# Editing a minibinder against an S51 peptidase

The target, from a family S51 peptidase of Corynebacterium epidermidicanis: MLGSVDTVYVAGGETFDLLQVMHTSGAFEMLKDKVAAGLTYIGTSAGSVVAGPTIEHIAPMDSPEKAPDLHDYTGLSLVDACIVPHASGTIPAYPISVIEEIVAKFGERLPLQLLNDGQALLVEDGKATLI

The starting binder, 75 residues long: LSSRRYIIGAFPADDDAIRIEFHKSRRPRPRGRRILLPSTSRSTRAAAVRALRRLARENPEHRDLLEEAADVLEQ

Backbone model:
């Protein structure tokens, strides 16, 4: 019964797998519609990345091969930022060289927003604020 | 209002599972907001709650929104 809820929390998994699951479950279009109608979106890690215009920039950090049937990397487009989480290089799986690769490959074409583990992007009334 | 949680989608049943969780806030709050956090390990809900409460303390102009988001995830 989704009509009484006001918040969605999206987390976990691999970013490409998450986006593929959103499509196969029907959640992709439903979440877009619900957030447009006022649902608050709380994303962490992959859930933050899928909220942007595309997830293609996260390929050096995550694994496109985990979603072999996913051919359209368009995100939920809830924000105009391509989130790069774990951007401090302090997570052993995501050393600074991975962050640097993302910036080098995508930084001129895509609106990257790096988030250190102590930061968040707050979007309110169409305005994004790094906090 | 009663607290209800809905999970939609085919989720694996482990700690690294994809989670799409629907919640009802106990208090009215502004709609259409988006809070994007860097993710953490397997206890991402607890880590997200801690991050939201810390950010609320550090950003008093957003305290009500961030504390309510943390309350929603903790319930």
């Amino acid at each position: 019964m989704l009509g009484s809820v006001d918040t969605v929390y999206v987390a976990g998994g691999e970013t490409f797998d998450l986006l593929q699951v959103m499509h196969t479950s029907g959640a992709f279009e439903m979440l877009k519609d619900k957030v447009a109608a006022g649902l608050t979106y709380i994303g962490t890690s992959a859930g933050s990345v899928v909220a942007g215009p595309t997830i293609e920039h996260i390929a050096p950090m995550d694994s496109p091969e985990k979603a072999p049937d996913l051919h359209d990397y368009t995100g939920l487009s809830l924000v105009d930022a391509c989130i790069v989480p774990h951007a401090s290089g302090t997570i052993p799986a995501y050393p600074i060289s991975v962050i640097e690769e993302i910036v080098a490959k995508f930084g001129e074409r895509l609106p990257l927003q790096l988030l250190n583990d102590g930061q968040a992007l707050l979007v309110e009334d169409g305005k994004a604020t790094l906090i | 209002l009663s607290s209800r949680r809905y999970i939609i989608g085919a989720f694996p049943a482990d700690d690294d599972a994809i989670r799409i969780e629907f919640h009802k806030s106990r208090r009215p709050r502004p709609r259409g907001r988006r809070i994007l956090l860097p993710s953490t390990s397997r206890s991402t809900r607890a880590a997200a709650v801690r991050a939201l409460r810390r950010l609320a303390r550090e950003n008093p102009e957003h305290r009500d929104l961030l504390e309510e988001a943390a309350d929603v995830l903790e319930q």

The starting binder pairs with the target backbone to backbone. Its second strand runs along target Thr7 to Ala11, beside a hydrophobic patch that includes target Leu2, Val8, Met30 and Leu31. Its third strand lies between the target strands carrying Tyr41 and Leu121, and its helices touch target Tyr9, Ile42, Leu122 and Ile131.

Every complex here is a computed model, and every binding outcome is a prediction drawn from such models. Each round edits the parent sequence, meaning the best binder so far.

## The second strand

Q: Binder Glu21 pairs its backbone with target Tyr9 and also lies against that residue. Should I prioritize p.Glu21Pro when choosing which binders to make?

A: No, deprioritize it; predicted binding falls, and the parent sequence stays. The variant has no reliable modelled placement. Proline lacks the backbone NH used in strand pairing, which is a plausible cause, though losing the glutamate side chain may matter too.

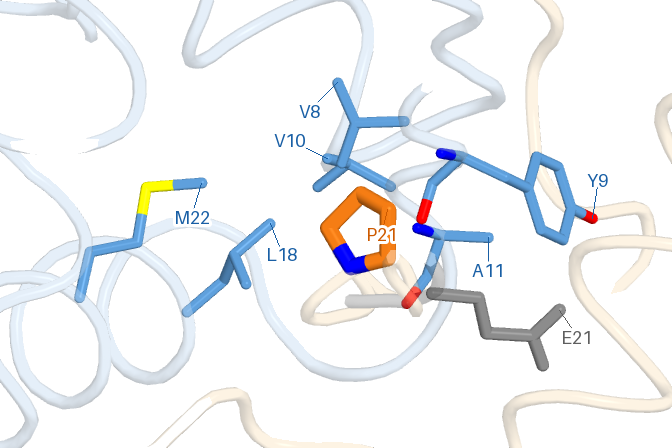
The p.Glu21Pro variant is laid onto the earlier pose, with the old side chain gray, the new one orange and target residues, including Val8, Tyr9 and Val10, blue. These views use one predicted model apiece and draw its polar contacts as dashes; the discussion ignores those that don't recur across predictions.

Q: In which direction does p.Glu21Leu, at the same position beside target Tyr9, push binding?

A: Downward, by prediction, so it is dropped. Again the complex is too uncertain to read. Leucine keeps the backbone NH, so a missing hydrogen-bond donor cannot explain both results. Glutamate itself seems to contribute.

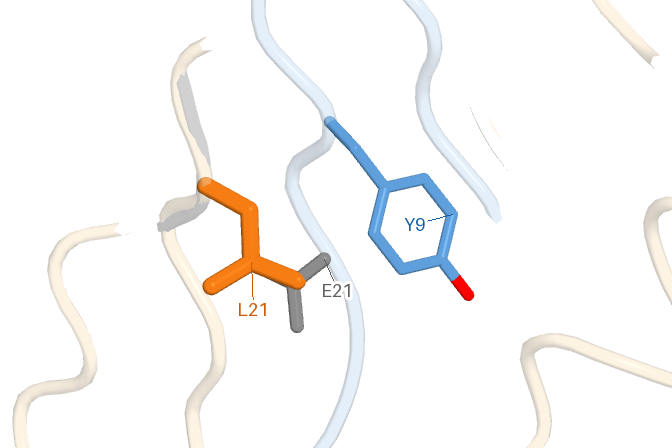
The p.Glu21Leu edit is shown with target Tyr9.

## The third strand, loops and helices

Q: Binder Leu37 pairs with target Gly43 and Ser45 and touches Thr44 and Ala120. Binder Leu73 rests on target Tyr9 and Ile42. Would p.Leu37Asp/p.Leu73Met make the binder better?

A: Probably not; predicted binding looks unchanged, and neither edit is kept. Asp37 has no lasting contact, while Met73 retains target Tyr9. The binder repositions, with its Arg5 now pairing with target Tyr41. This alternative arrangement may compensate, so the tie does not show that a charge fits the old site.

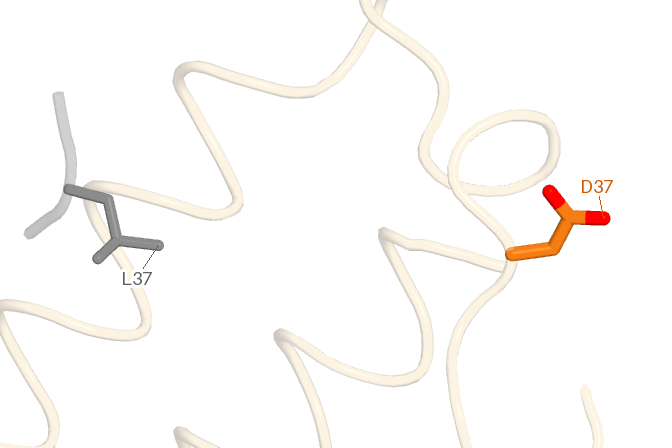
For p.Leu37Asp, the old binder is laid onto the new pose, with no target residue near enough to draw.

Q: Binder Arg34 hydrogen-bonds to the backbone of target Leu78 and pairs with Val123. Binder His62 touches target Leu122. Should I prioritize p.Arg34Ala/p.His62Asn?

A: There is no particular reason to; predicted binding holds level, and the parent sequence stands. Ala34 loses target Leu78 but keeps the Val123 pairing, and Asn62 still touches target Leu122. In this pose, the backbone at 34 appears to matter more than the long side chain.

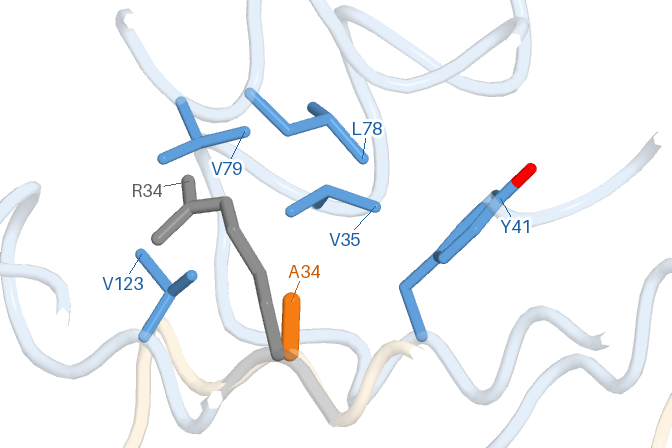
The p.Arg34Ala edit is shown with target Tyr41, Leu78 and Val123.

Q: Binder Pro28 sits in a loop with no persistent target contact. In which direction does p.Pro28Lys push binding?

A: Nowhere; the prediction stays put, as does the parent sequence. Lys28 finds no partner either, so the added charge probably just faces solvent.

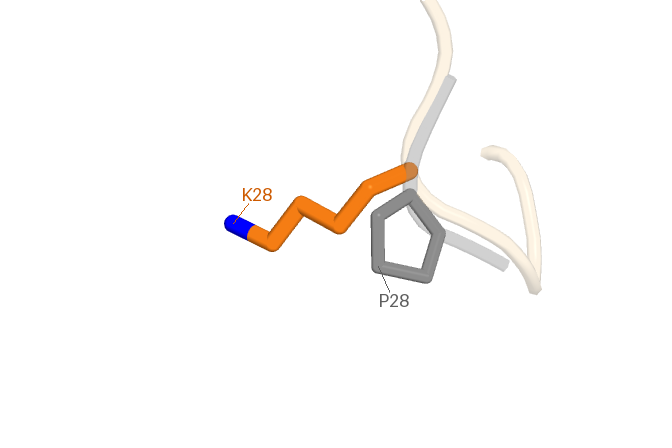
The p.Pro28Lys edit is shown, with no target residue close enough to draw.

Q: Binder Tyr6, in the first strand, touches target Met1, Leu2 and Val5 and hydrogen-bonds to the Met1 backbone. Binder Arg31 leans on target Gly38. Would p.Tyr6Leu/p.Arg31Tyr make the binder better?

A: Probably not; the modelled outcome is about the same, and the pair is set aside. Tyr31 makes no stable contact, and the pose changes. Leu6 now meets target Tyr41, Leu78 and Val123, while binder Arg5 and Ile7 pair with target Tyr41. The first strand seems to substitute for the third with no net gain.

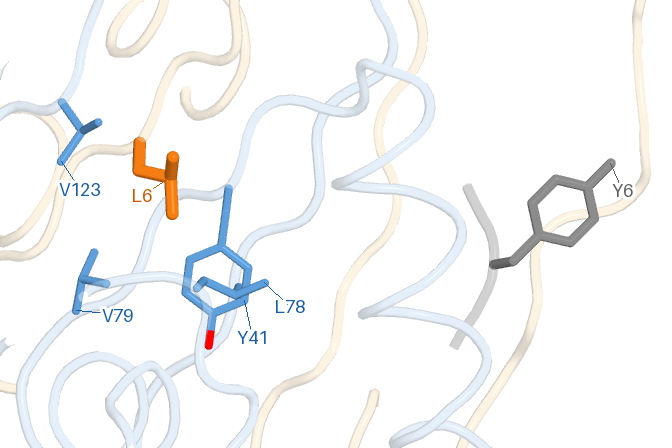
For p.Tyr6Leu, the old binder is laid onto the new pose beside target Tyr41, Leu78, Val79 and Val123.

Q: Binder Leu73, in the second helix, covers target Tyr9 and Ile42. Should I prioritize p.Leu73Val?

A: Nothing argues for it; predicted binding is unchanged, and leucine stays. Valine reaches the same target residues, suggesting that a smaller hydrophobic side chain is enough here.

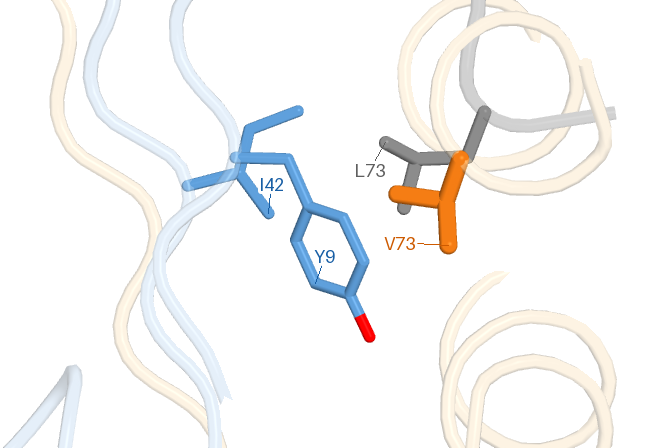
The p.Leu73Val edit is shown with target Tyr9 and Ile42.

Q: Binder Ala48, in the first helix, only grazes target Tyr9 and Thr44. Which way does p.Ala48Ser push binding?

A: Neither way in the prediction, so it is not adopted. Ser48 just brushes target Thr44. Its hydroxyl gains no hydrogen bond to the target, probably because the position is peripheral.

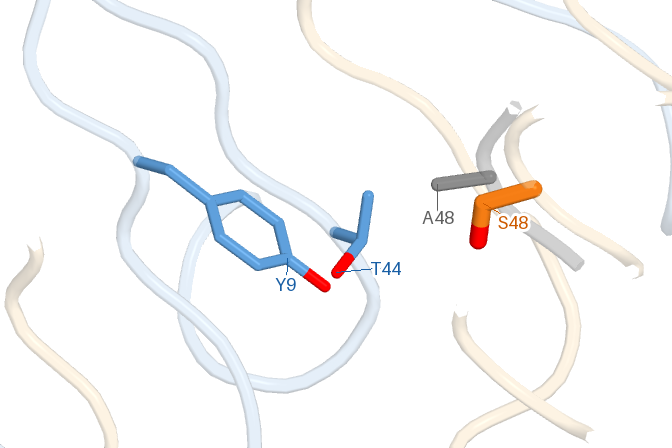
The p.Ala48Ser edit is shown with target Tyr9 and Thr44.

Q: Binder Pro38 nestles against target Pro85, Leu115, Asn116, Asp117 and Gln119. Binder Asn59 touches target Ile131. Would p.Pro38Gly/p.Asn59His make the binder better?

A: Probably not; predicted binding looks the same, and the parent sequence is retained. Gly38 trades the ring's packing for backbone pairing with target Gln119, while neighbouring binder Leu37 loses its pairing with target Ser45. His59 keeps target Ile131. The gains and losses may cancel.

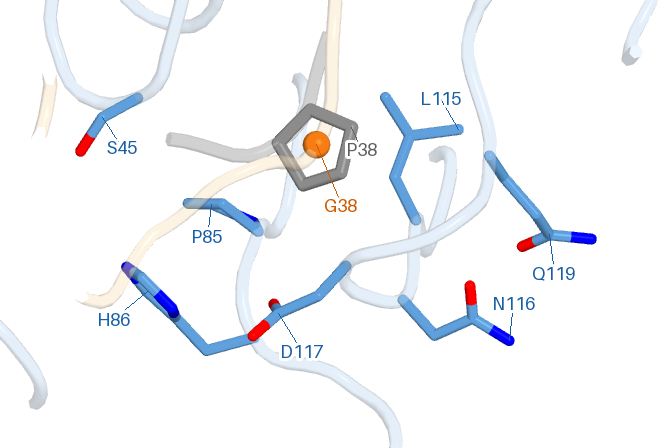
The p.Pro38Gly edit is shown with target Pro85, Leu115, Asp117 and Gln119.

Q: Binder Ala17 skims target Ala11, Gly12 and Gly13 from a loop. Should I prioritize p.Ala17Asn?

A: There is no particular reason to; no change in binding is predicted, and alanine remains. Asn17 skims the same residues, so its amide apparently finds little to engage.

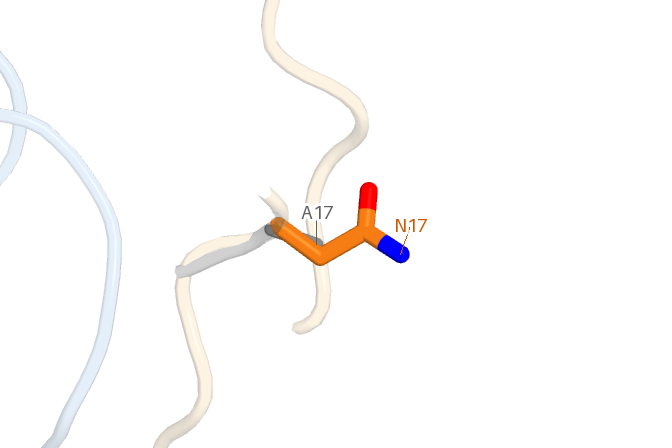
The p.Ala17Asn edit is shown, with no target residue within drawing distance.

## Around target Asp6 and Thr7

Q: Binder His23 pairs its backbone with target Asp6 and Thr7, and binder His62 touches target Leu122. In which direction does p.His23Thr/p.His62Leu push binding?

A: Downward, according to the prediction, and both edits are discarded. No dependable pose emerges, so contacts cannot explain the drop, and neither edit can be singled out.

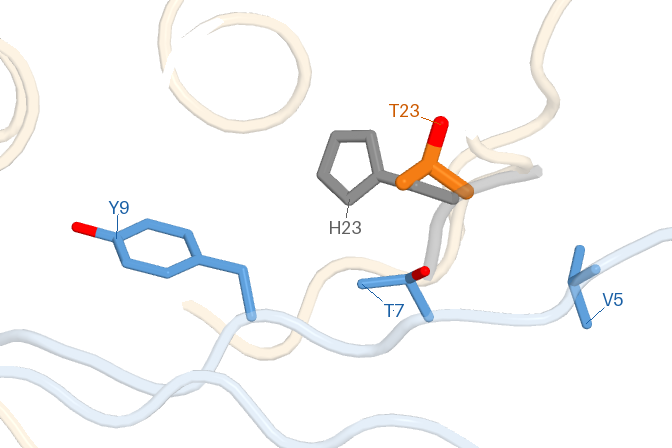
The p.His23Thr edit is shown with target Val5, Thr7 and Tyr9.

Q: The backbone of binder Ser25 hydrogen-bonds to target Asp6. Binder Arg54 touches target Gly118 and bonds to its backbone. Would p.Ser25Arg/p.Arg54Phe make the binder better?

A: Probably not; predicted binding looks worse, so the parent sequence stays. Arg25 adds a salt bridge to target Asp6, but Phe54 loses target Gly118. The pose shifts, taking binder Tyr6 off target Met1 and Leu2. The new charge pair may not repay this disruption, though the two edits are not separated.

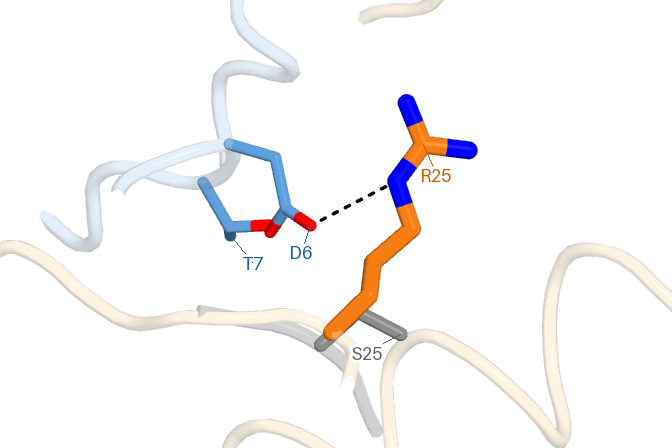
The p.Ser25Arg edit is shown with target Asp6 and Thr7.

## Along the paired strands and their flanks

Q: Binder Leu36 fills a pocket formed by target Tyr41, Ser48, Ala51, Val79, Ile83 and Leu121, and pairs with the Leu121 backbone. Should I prioritize p.Leu36Ile?

A: Yes, prioritize it; predicted binding rises by a large margin, and this variant becomes the parent sequence. Ile36 does not stay in the pocket. It pairs with target Tyr41 and Gly43 and lies against Ile42 and Leu122, much as binder Ile35 did before. Binder Arg34 likewise takes over Arg33's pairing with target Tyr41.

The strand has evidently slid by one residue, turning its side chains to the opposite face. Isoleucine branches next to the backbone and favors strand geometry, which may help this new register.

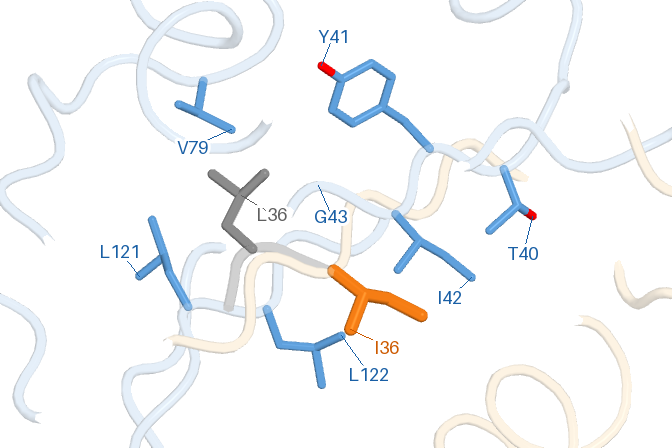
The p.Leu36Ile edit is shown with target Tyr41, Ile42, Gly43 and Leu122.

Q: Neither binder Asp15, in a loop, nor binder Glu68, in the second helix, holds a steady target contact. In which direction does p.Asp15Glu/p.Glu68Trp push binding?

A: Upward in the prediction, and both edits enter the parent sequence. Glu15 remains unengaged, while Trp68 settles on target Thr40, which binder Arg29 now touches too. A broad ring covering more surface is a plausible explanation, but no variant isolates it.

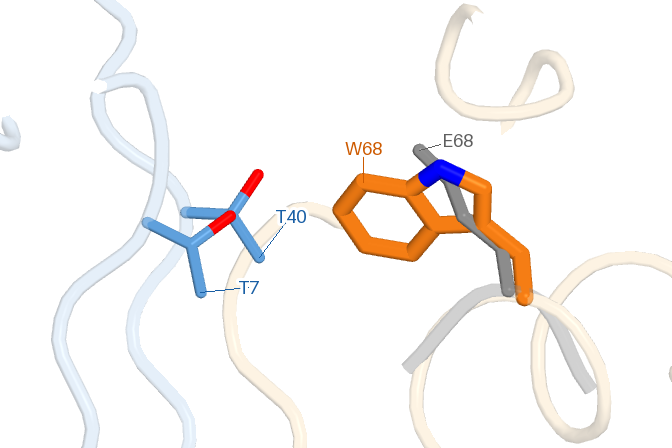
The p.Glu68Trp edit is shown with target Thr7 and Thr40.

Q: Binder Ala17 makes glancing contact with target Ala11 to Gly13, and binder His23 pairs with target Asp6 and Thr7. Would p.Ala17Gly/p.His23Tyr make the binder better?

A: Probably not; predicted binding looks unchanged, and neither edit carries forward. Tyr23 preserves the pairing. Gly17 gains a backbone bond to target Gly13 as binder Asp16 loses its own, which looks like an even exchange.

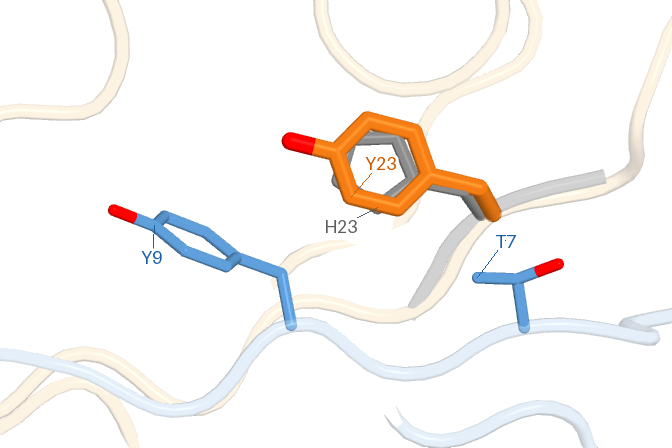
The p.His23Tyr edit is shown with target Thr7 and Tyr9.

Q: In the current parent sequence, binder Glu21 still pairs with and lies against target Tyr9. Should I prioritize p.Glu21Leu in this background?

A: No; predicted binding falls, and glutamate stays. This time the pose is readable: Leu21 keeps the backbone pairing but loses the packing against target Tyr9. Glutamate's longer, unbranched stem may lie along the ring better than either leucine or proline can.

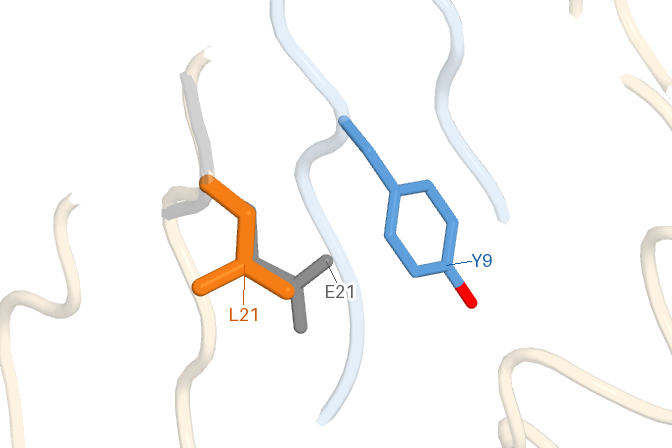
The p.Glu21Leu edit is shown in this background with target Tyr9.

Q: Binder Arg33 touches target Leu122 to Glu124, forms a salt bridge with Glu124 and hydrogen-bonds to Thr129. Which way does p.Arg33Val push binding?

A: Nowhere; the predicted result is level, and arginine is retained. Val33 only touches target Glu124, while binder Arg34 gains pairing with target Val123. Exposed salt bridges compete with water, which may explain why this one is dispensable.

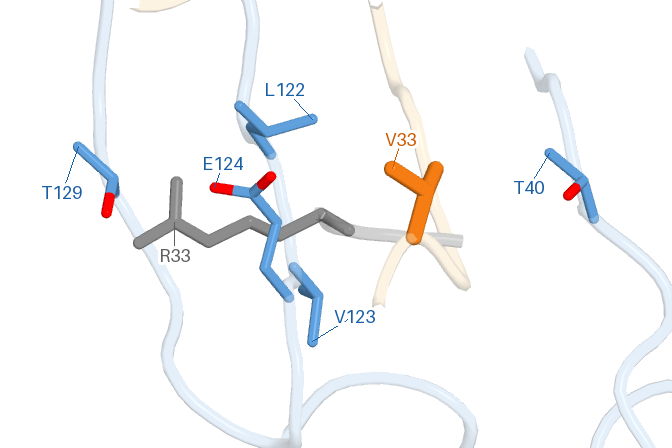
The p.Arg33Val edit is shown with target Leu122, Glu124 and Thr129.

Q: Since the strand slid, binder Pro38 rests against target Thr44. Would p.Pro38Val make the binder better?

A: Probably, yes; predicted binding improves, and the edit joins the parent sequence. The Val38 backbone pairs with target Gly43 and Ser45 and hydrogen-bonds to Ser48, as binder Leu37 did at the start. Valine supplies the NH that proline lacks and suits a strand, which probably extends the pairing. Glycine also supplied an NH without a predicted gain, but it is more flexible and was tried in the earlier register, alongside another edit.

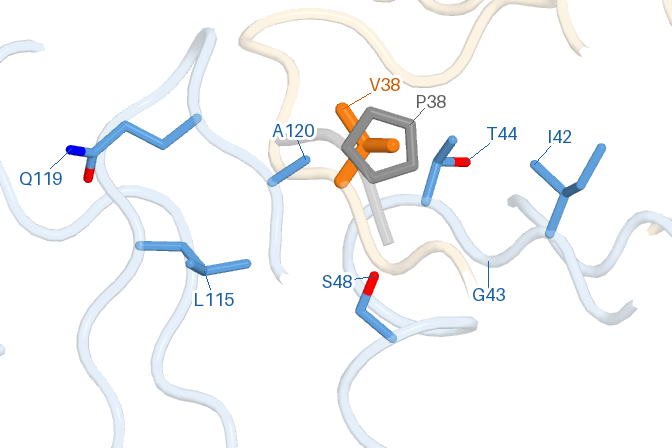
The p.Pro38Val edit is shown with target Gly43, Thr44 and Ser48.

Q: Binder Tyr6 lies against target Met1 and Leu2. Should I prioritize p.Tyr6Phe?

A: There is no particular reason to; predicted binding is unchanged, and tyrosine stays. Phe6 keeps target Leu2 and lets go of Met1, suggesting that the hydroxyl and the Met1 contact add little.

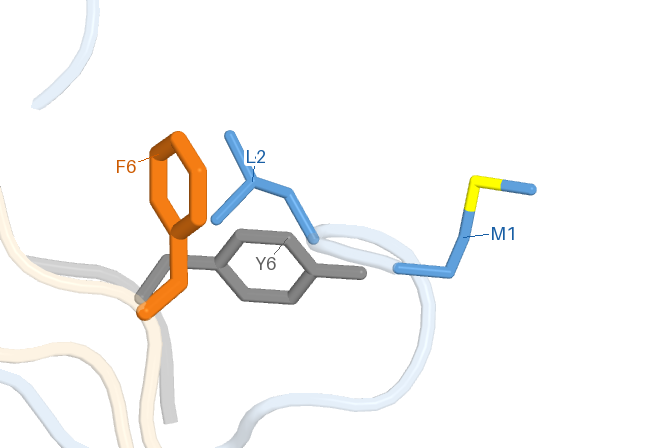
The p.Tyr6Phe edit is shown with target Met1 and Leu2.

## What this target wants

The best design carries p.Asp15Glu/p.Leu36Ile/p.Pro38Val/p.Glu68Trp and is predicted to bind far better than the start, with a confidently modelled interface.

Its sequence: LSSRRYIIGAFPADEDAIRIEFHKSRRPRPRGRRIILVSTSRSTRAAAVRALRRLARENPEHRDLLEWAADVLEQ

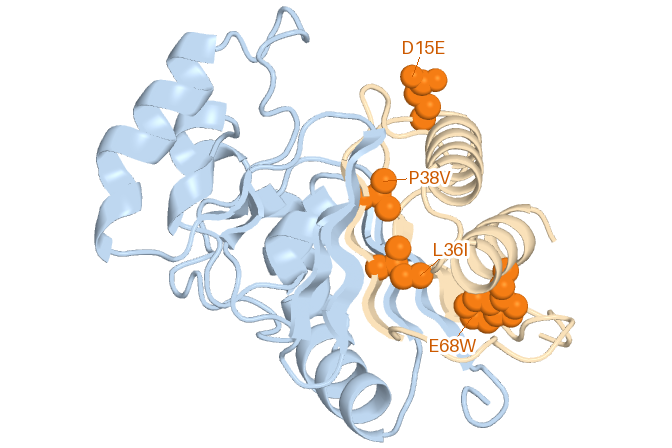
The final complex shows the target in pale blue, the binder in pale orange and the side chains that differ from the start as orange spheres.

Above all, the predictions favor a well-paired third strand between the target's Tyr41 and Leu121 strands. They prefer branched hydrophobic residues there: isoleucine at binder 36, over target Ile42 and Leu122, and valine at binder 38, with its backbone free to bond. In this register, binder Leu37 occupies the pocket around target Ala51, Val79 and Ile83, and binder Ile35 covers target Leu78 and Val123.

On the second strand, they favor glutamate at binder 21, against target Tyr9. Binder Ile18, Ile20 and Phe22 supply hydrophobic contact with the patch spanning target Leu18, Met22, Val8 and Leu31, though no round tests them. On the flanks, they accept a ring at binder 6 and leucine or valine at 73, and favor Trp68 together with Glu15.

The predictions argue against proline or leucine at binder 21, keeping proline at 38 once the strand has slid, and the combinations Thr23 with Leu62 and Arg25 with Phe54. They give little reason to pursue peripheral positions 17, 28 and 48, or to rely on exposed salt bridges.